The surface that the binder covered on the hypersensitive response-inducing protein from Hypoxylaceae was a set of strands and their adjoining loops, where methionine, valine and proline side chains lay among polar and charged ones.

Target sequence: MKFSAAAVLFAAAAAAGSVAERDAVFSVSSFSAGCMRHSTQCVYHFFLSSPGAGEAKPVECSAPGPAGPNGELPEIKQGKCTDAAKSFNVAKVAEGLNFSVTSGEQTASHLIPKSQLVTSDEPNNVVQNYNGPTSFELTQ

Starting binder, a helical minibinder of 72 residues: GESKEERDFKKAFKEFKEAFNAYMAGETKETEDAYDKAQKRAYEAYQKFPTPGAQLVFSRELWYQNQAFRAQ

Folding the sequences together gives this model.
């Protein structure tokens, strides 16, 4: 509280507004991404649900891909899901990874920041793993 | 029956899971090399049989193994 009624109202309203402004199209749970120790393979794996769809069972999505030059997580162009109407994409961007899901005509995304991508230092292998929240919403 | 590519993938995938289990039971140079070789063979076989089903079972196994590695 800033000691003026106006300042308190703005601070509270701003915080509440910023949290509530994104309408989720999909919910992601059990999200994992990592490159395998002693391997050239990486994997993305997660479950997907539609918050507005009610009690529909979550859809399982995953894709393998070869690690980049420094054991980095790869881009994924056509990640597959148990519901064939859904697919996902992972694109490398300056800020990290742009993770998106497409279902029919809808595409929603979430930016995975570089701070959530951790590189292990192994004697024979340097591998990148996702170390952020395992649940998050996809918007827009 | 089933295609050569499907048979090759199933065999390589089974051997990959077995090599992982052997490596986790005893982390030696020998089991590490066998695991690395089995992983490469499974991925190569998957690339020749990249059905949606094969993608899901292969990715699910990679995810399972990665969880085990991260738990160490």
């Amino acid at each position: 509280m800033k000691f003026s009624a106006a300042a308190v109202l703005f601070a509270a309203a701003a915080a509440a507004g910023s949290v509530a402004e994104r309408d989720a199209v999909f919910s992601v749970s059990s999200f994992s991404a990592g490159c395998m120790r002693h391997s050239t393979q990486c994997v993305y794996h997660f479950f997907l649900s539609s918050p507005g769809a009610g009690e529909a069972k979550p859809v399982e999505c995953s894709a393998p891909g070869p690690a980049g030059p420094n054991g980095e997580l790869p881009e994924i162009k056509q990640g597959k899901c148990t519901d064939a109407a859904k697919s996902f994409n992972v694109a490398k961007v300056a800020e990290g990874l742009n993770f998106s899901v497409t279902s029919g005509e809808q595409t929603a995304s979430h930016l995975i920041p570089k701070s959530q991508l951790v590189t292990s230092d192994e004697p024979n292998n340097v591998v990148q793993n996702y170390n952020g929240p395992t649940s998050f919403e996809l918007t827009q | 029956g089933e295609s050569k590519e499907e048979r090759d993938f199933k065999k390589a995938f089974k051997e990959f899971k077995e090599a992982f289990n052997a490596y986790m039971a005893g982390e030696t140079k020998e089991t590490e090399d066998a695991y690395d070789k089995a992983q490469k063979r499974a991925y190569e076989a998957y690339q020749k049989f990249p059905t949606p089903g094969a993608q899901l079972v292969f990715s699910r196994e990679l995810w399972y193994q990665n969880q085990a590695f991260r738990a160490q």

All structures and binding outcomes described here came from computational prediction, and none was measured. At the start, the binder's third helix lay along the target's strands, while its first and second helices met the loop carrying target H38. Each variant was made by swapping binder residues in the incumbent, the best design up to that point, and was then compared with it.

R70->Q left predicted affinity essentially unchanged. The arginine, near the end of the third helix, had rested against target N129, and the shorter glutamine only grazed that residue. Neither the contact nor the positive charge seemed to contribute much, and the starting design remained the incumbent.

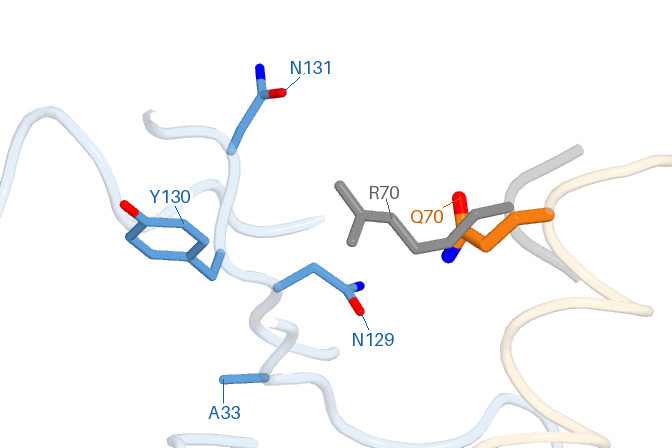
R70->Q is shown near target A33, N129, Y130 and N131, with the old side chain in gray, the new one in orange and target residues in blue. The close-ups each come from a single predicted structure, whose polar contacts are dashed; the text goes by what most predictions agree on, which may be fewer bonds.

D36->M/L56->Q/L62->K was computed to be highly unfavorable and was set aside. Binder D36, in the second helix, had only brushed target H38. On the third helix, L56 had leaned on target T82, and L62 had nestled among target M36, Q41, V43 and P64. The variant could not be placed reliably on the target. Burying a lysine's charge in that largely nonpolar patch was a plausible cause, although the three swaps were not separated.

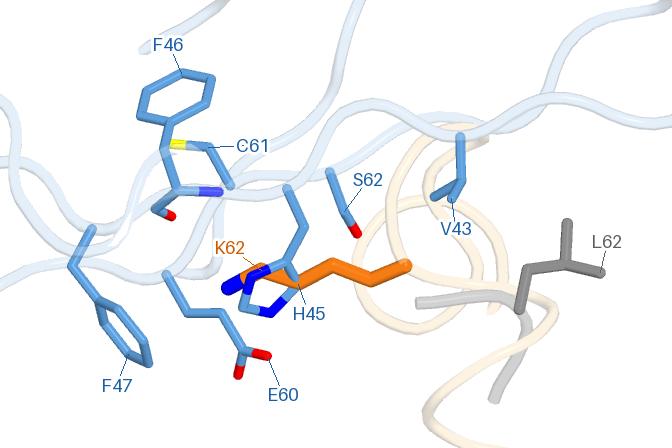
L62->K is shown with the variant laid onto the earlier design's pose, near target V43, H45, F47, E60 and S62.

With E27->P/F69->L/R70->I, predicted affinity stayed about level, and the incumbent was retained. Binder E27, in a loop, had skimmed target R37, whereas proline made no lasting contact. Leucine at 69 barely reached target M36 and R37, which the larger phenylalanine had lain against, and isoleucine at 70 barely reached target N129. Elsewhere, binder Q55 gained a hydrogen bond to the backbone of target K80. The far end of the third helix appeared tolerant of change.

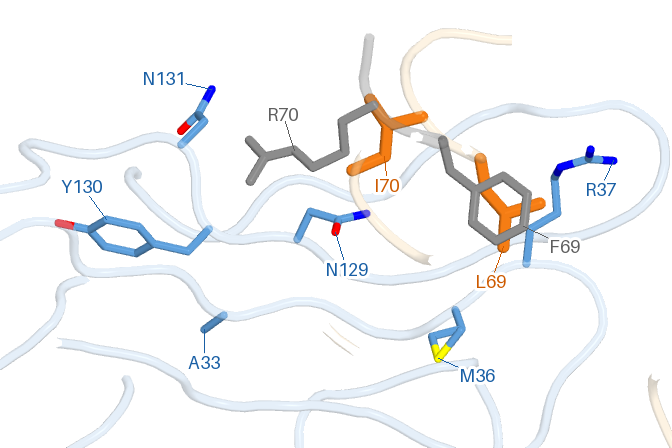
F69->L/R70->I is shown beside target A33, M36, R37 and N129.

S59->Q caused predicted affinity to decrease sharply. The serine, on the third helix, had sat against target strand residues S62 and A63, and with glutamine no dependable binding arrangement emerged. Where a helix lies close to a strand there is little room, so the longer side chain probably did not fit. Serine was kept.

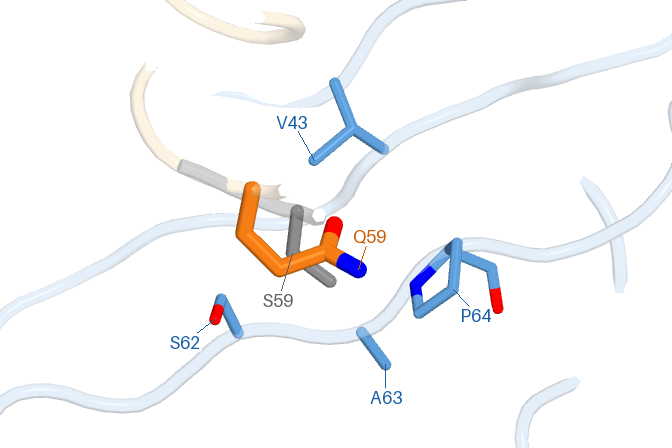
S59->Q is shown with target V43, S62, A63 and P64.

Y23->T/E27->Y/R60->S underperformed in silico and was dropped. Binder Y23, in the first helix, had both touched and hydrogen-bonded to target H38. Threonine did neither, and the new tyrosine at 27 only grazed that histidine. On the third helix, the salt bridge from binder R60 to target E60 gave way to a serine hydrogen bond, and binder R70 lost touch with target N129. Losing either the ring or the charge pair could have been responsible.

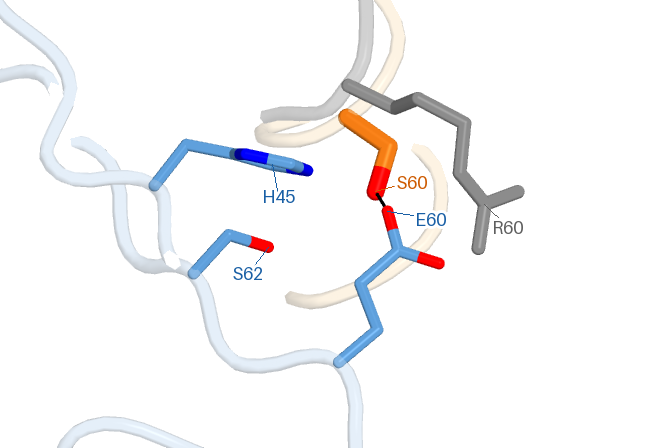
R60->S is shown with target H45, E60 and S62.

Y43->E raised predicted affinity greatly, and this variant became the incumbent. The tyrosine, in the second helix, had rested on target Q41. Glutamate kept that contact and added a hydrogen bond to target S39. Binder Q55 also bonded to the backbone of target K80, while binder Y23 let go of target H38 and binder Q39 of target Q41. A carboxylate, a good hydrogen-bond acceptor, probably suited this polar stretch better than a bulky ring.

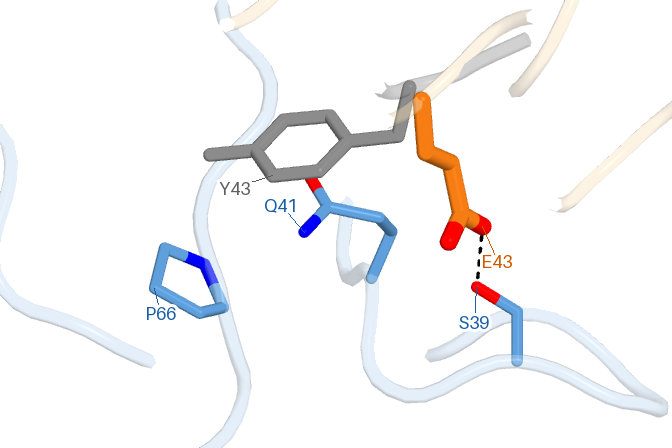
Y43->E is shown with target S39, Q41 and P66.

For L62->D, predicted affinity was far lower, so leucine stayed. In the incumbent it had pressed against target M36 and V43, and with aspartate the binder found no trustworthy placement. A charged group gives up its surrounding water for little return on a nonpolar surface. This single swap suggested that position 62 needed a hydrophobic side chain, consistent with the earlier variant that put lysine there.

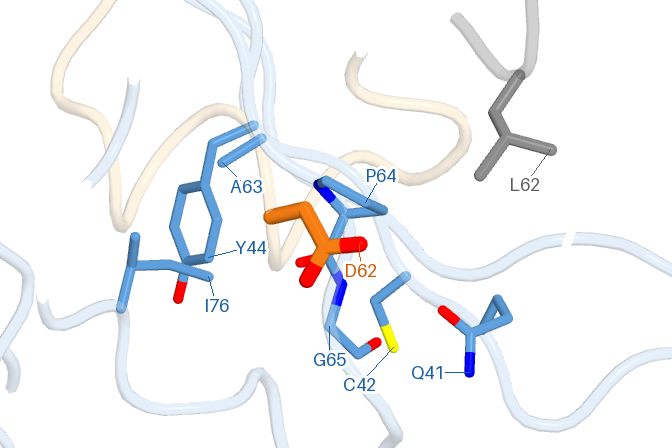
L62->D is shown with the variant laid onto the earlier design's pose, near target Q41, C42, A63 and P64.

E43->Q/Y46->L/F58->M underperformed in silico by a wide margin and was not kept. Glutamine at 43 still touched target Q41 but lacked the hydrogen bond to target S39. Binder Y46 and F58, from the second and third helices, had both met target P64, and neither replacement held a steady contact. Binder Y23 regained target H38, but contacts from binder E32, P52 and Q55 slipped away. Aromatic rings fit well against proline, so their removal may have mattered, as may the lost carboxylate.

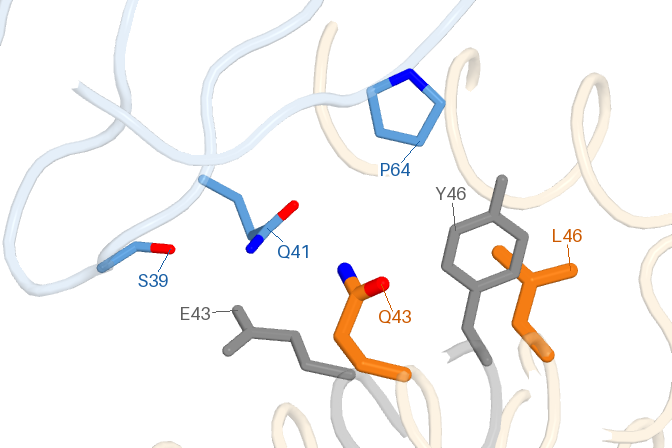
E43->Q/Y46->L is shown with target S39, Q41 and P64.

L56->V/N66->L was computed to be unfavorable, leaving the incumbent in place. Binder L56 had spanned target K80, C81 and T82, whereas the shorter valine merely brushed target S62. Farther along the third helix, leucine at 66 kept the asparagine's contact with target M36 and also reached target G34. Binder F69 settled onto target M36, and binder R70 hydrogen-bonded to the backbone of target A33, but these gains evidently did not compensate.

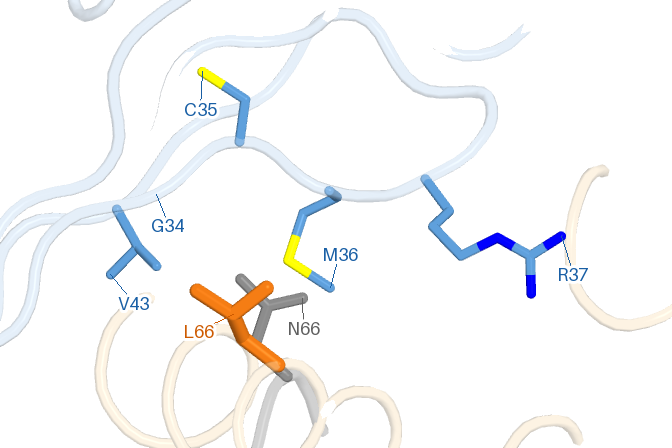
N66->L is shown with target G34, C35, M36, R37 and V43.

N66->L alone was computed to be neutral and was not adopted. Leucine again touched target G34 as well as M36, and binder Q55 gained a hydrogen bond to the backbone of target Q78, so added contacts did not guarantee a benefit. The comparison pointed to L56->V as the liability in the preceding variant, presumably because valine could not cover target K80 through T82.

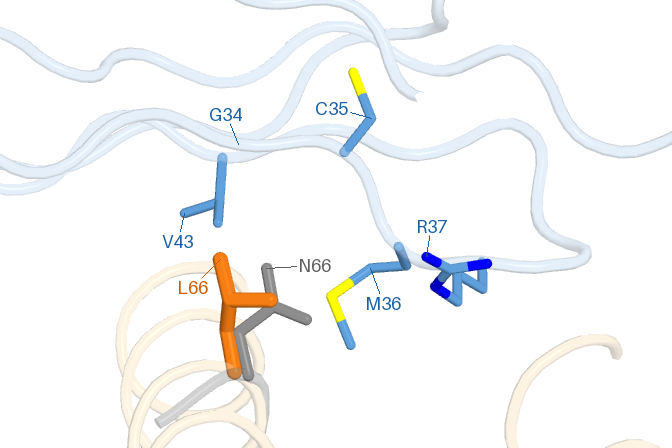
N66->L is shown as a single swap beside target G34, C35, M36, R37 and V43.

F13->M/Q39->A/F58->Y outperformed the incumbent in silico and replaced it. Position 13, in the first helix, had no steady contact with the target before or after, and alanine at 39, in the second, gave up the glutamine's contact with target S39. Tyrosine at 58 kept an aromatic ring on target P64. Binder Y23 recovered its hold on target H38, hydrogen bond included, and the hydrogen bond from binder E43 moved from target S39 to Q41. The binder may have seated itself better, but no single swap could be credited.

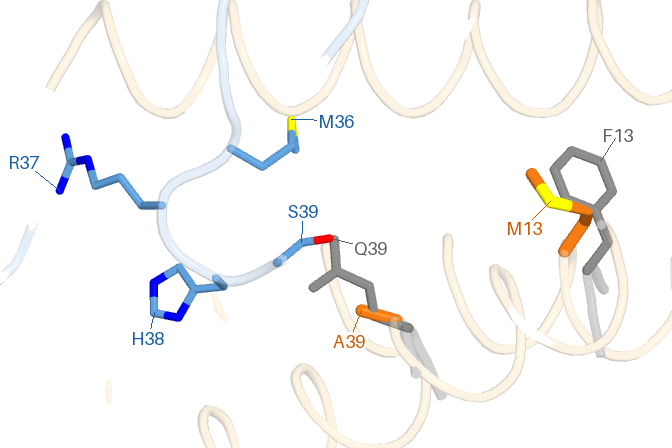
Q39->A/F13->M is shown with target M36, R37, H38 and S39.

After E43->K, predicted affinity decreased. Lysine still lay against target Q41 but did not make the glutamate's hydrogen bond to it. Meanwhile, binder E32 gained a hydrogen bond to target H38 and binder D36 lost one. Since tyrosine and glutamine had also touched target Q41 without bonding to this stretch, the carboxylate seemed to be what counted, and E43 was retained.

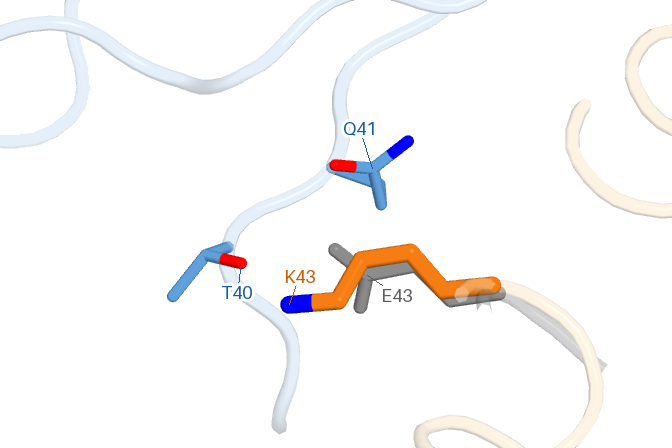
E43->K is shown with target T40 and Q41.

N66->V gave a lower predicted affinity and was discarded. Like leucine earlier, valine added target G34 to the contact with M36. Binder L62 picked up target Q41 and binder Q65 picked up target M36, but binder L56 came away from target K80 and C81, and binder F69 from target M36. Because leucine had been tolerated, hydrophobicity alone was an unlikely cause. Valine branches close to the backbone and suits helices less well than leucine, which may have shifted how the third helix lay.

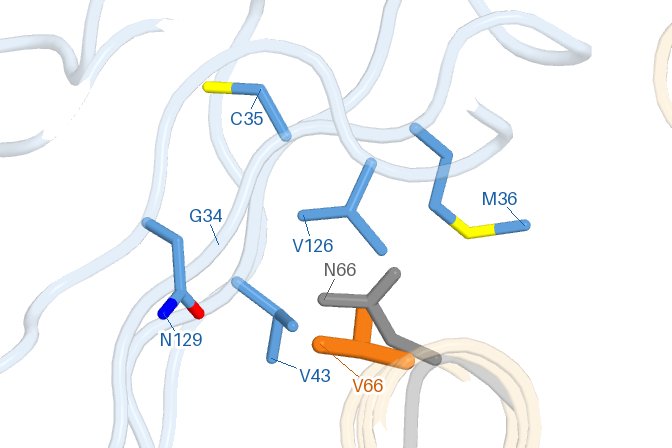
N66->V is shown with target G34, M36, V43 and N129.

With F16->Y/R60->K, predicted affinity increased, and both swaps passed into a new incumbent. In the first helix, F16 had made no regular contact with the target, while tyrosine just reached target M36. Lysine at 60 preserved the salt bridge to target E60 and also lay against that residue. Binder E43 gained a hydrogen bond to target T40, and binder F69 left target M36. A snugger charge pair and the added bond were plausible contributors, though neither swap was tested alone.

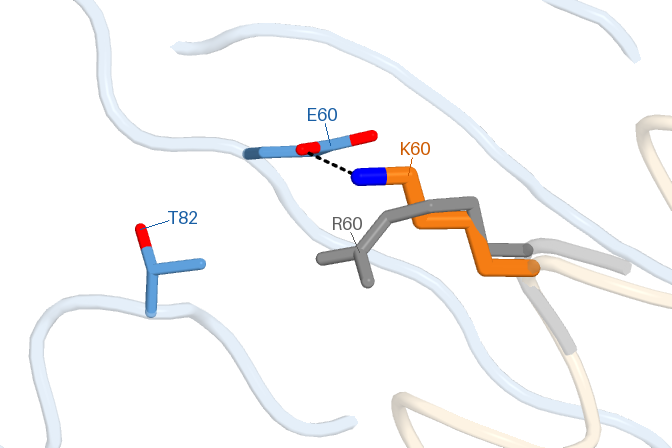
R60->K is shown with target E60 and T82.

E32->Q/P52->Q was computed to be unfavorable and was not carried forward. Binder E32, in the second helix, had rested on target H38, and glutamine lost that contact. At the start of the third helix, P52 had touched target K80, and its replacement kept this, reached target A84 and hydrogen-bonded to the backbone of target C81. The lost histidine contact, or the loss of a rigid proline where the helix began, may have outweighed those gains, but the contacts did not settle the matter.

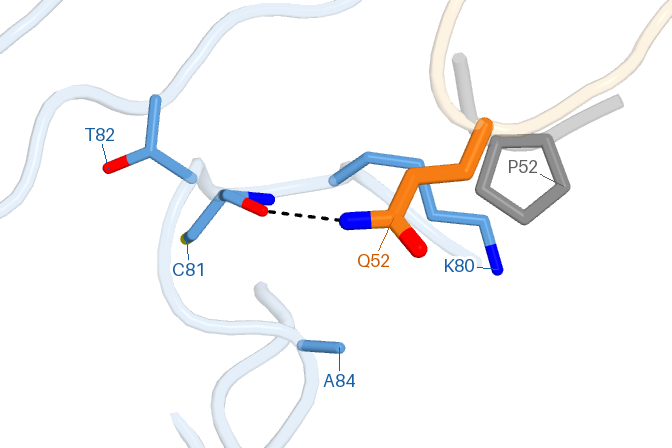
P52->Q is shown with target K80, C81, T82 and A84.

For Y23->R/W63->T/Q65->S, predicted affinity was much lower, and the incumbent stood. Arginine at 23 gave up the tyrosine's hold on target H38 and brought a positive charge close to target R37. On the third helix, W63 had hydrogen-bonded to target S32 and covered target V43 and H45, of which threonine retained only H45. Position 65 grazed target M36 either way. Contacts formed toward the end of that helix, while binder E32 and S59 lost some of theirs. Charge repulsion and the missing tryptophan ring were both likely costs.

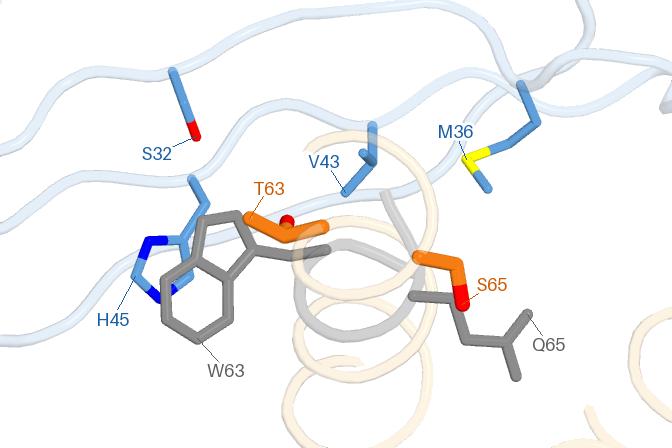
W63->T/Q65->S is shown with target S32, M36, V43 and H45.

The best design overall carried F13->M/F16->Y/Q39->A/Y43->E/F58->Y/R60->K. Its predicted affinity was far higher than that of the start, and its interface was modelled with confidence.

Its sequence: GESKEERDFKKAMKEYKEAFNAYMAGETKETEDAYDKAAKRAEEAYQKFPTPGAQLVYSKELWYQNQAFRAQ

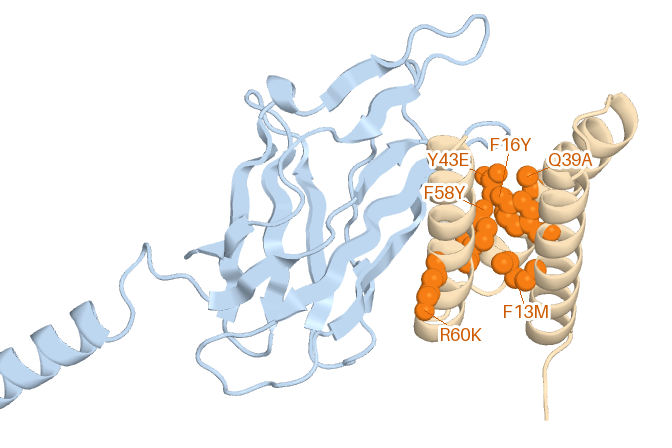
The whole final complex is shown with the target in pale blue, the binder in pale orange and the side chains that differ from the start as orange spheres.

Taken together, the predictions favored a third helix fitted closely to the target's strands, with a hydrophobic leucine at binder position 62 against target M36, V43 and P64, and a small serine at 59 against target S62 and A63. On the second helix they favored glutamate at 43, hydrogen-bonded to target T40 and Q41. Single swaps supported these three choices. Combined swaps suggested, less directly, leucine at 56 for target K80 through T82, aromatic rings at 46 and 58 for target P64, tryptophan at 63 over target V43 and H45, a positive residue at 60 opposite target E60, and tyrosine at 23 beside target H38. Binder positions 69 and 70 tolerated the changes tried, and 66 accepted leucine but not valine. The predictions argued most clearly against charge at 62, added bulk at 59 and loss of the carboxylate at 43, and more tentatively against a positive side chain near target R37.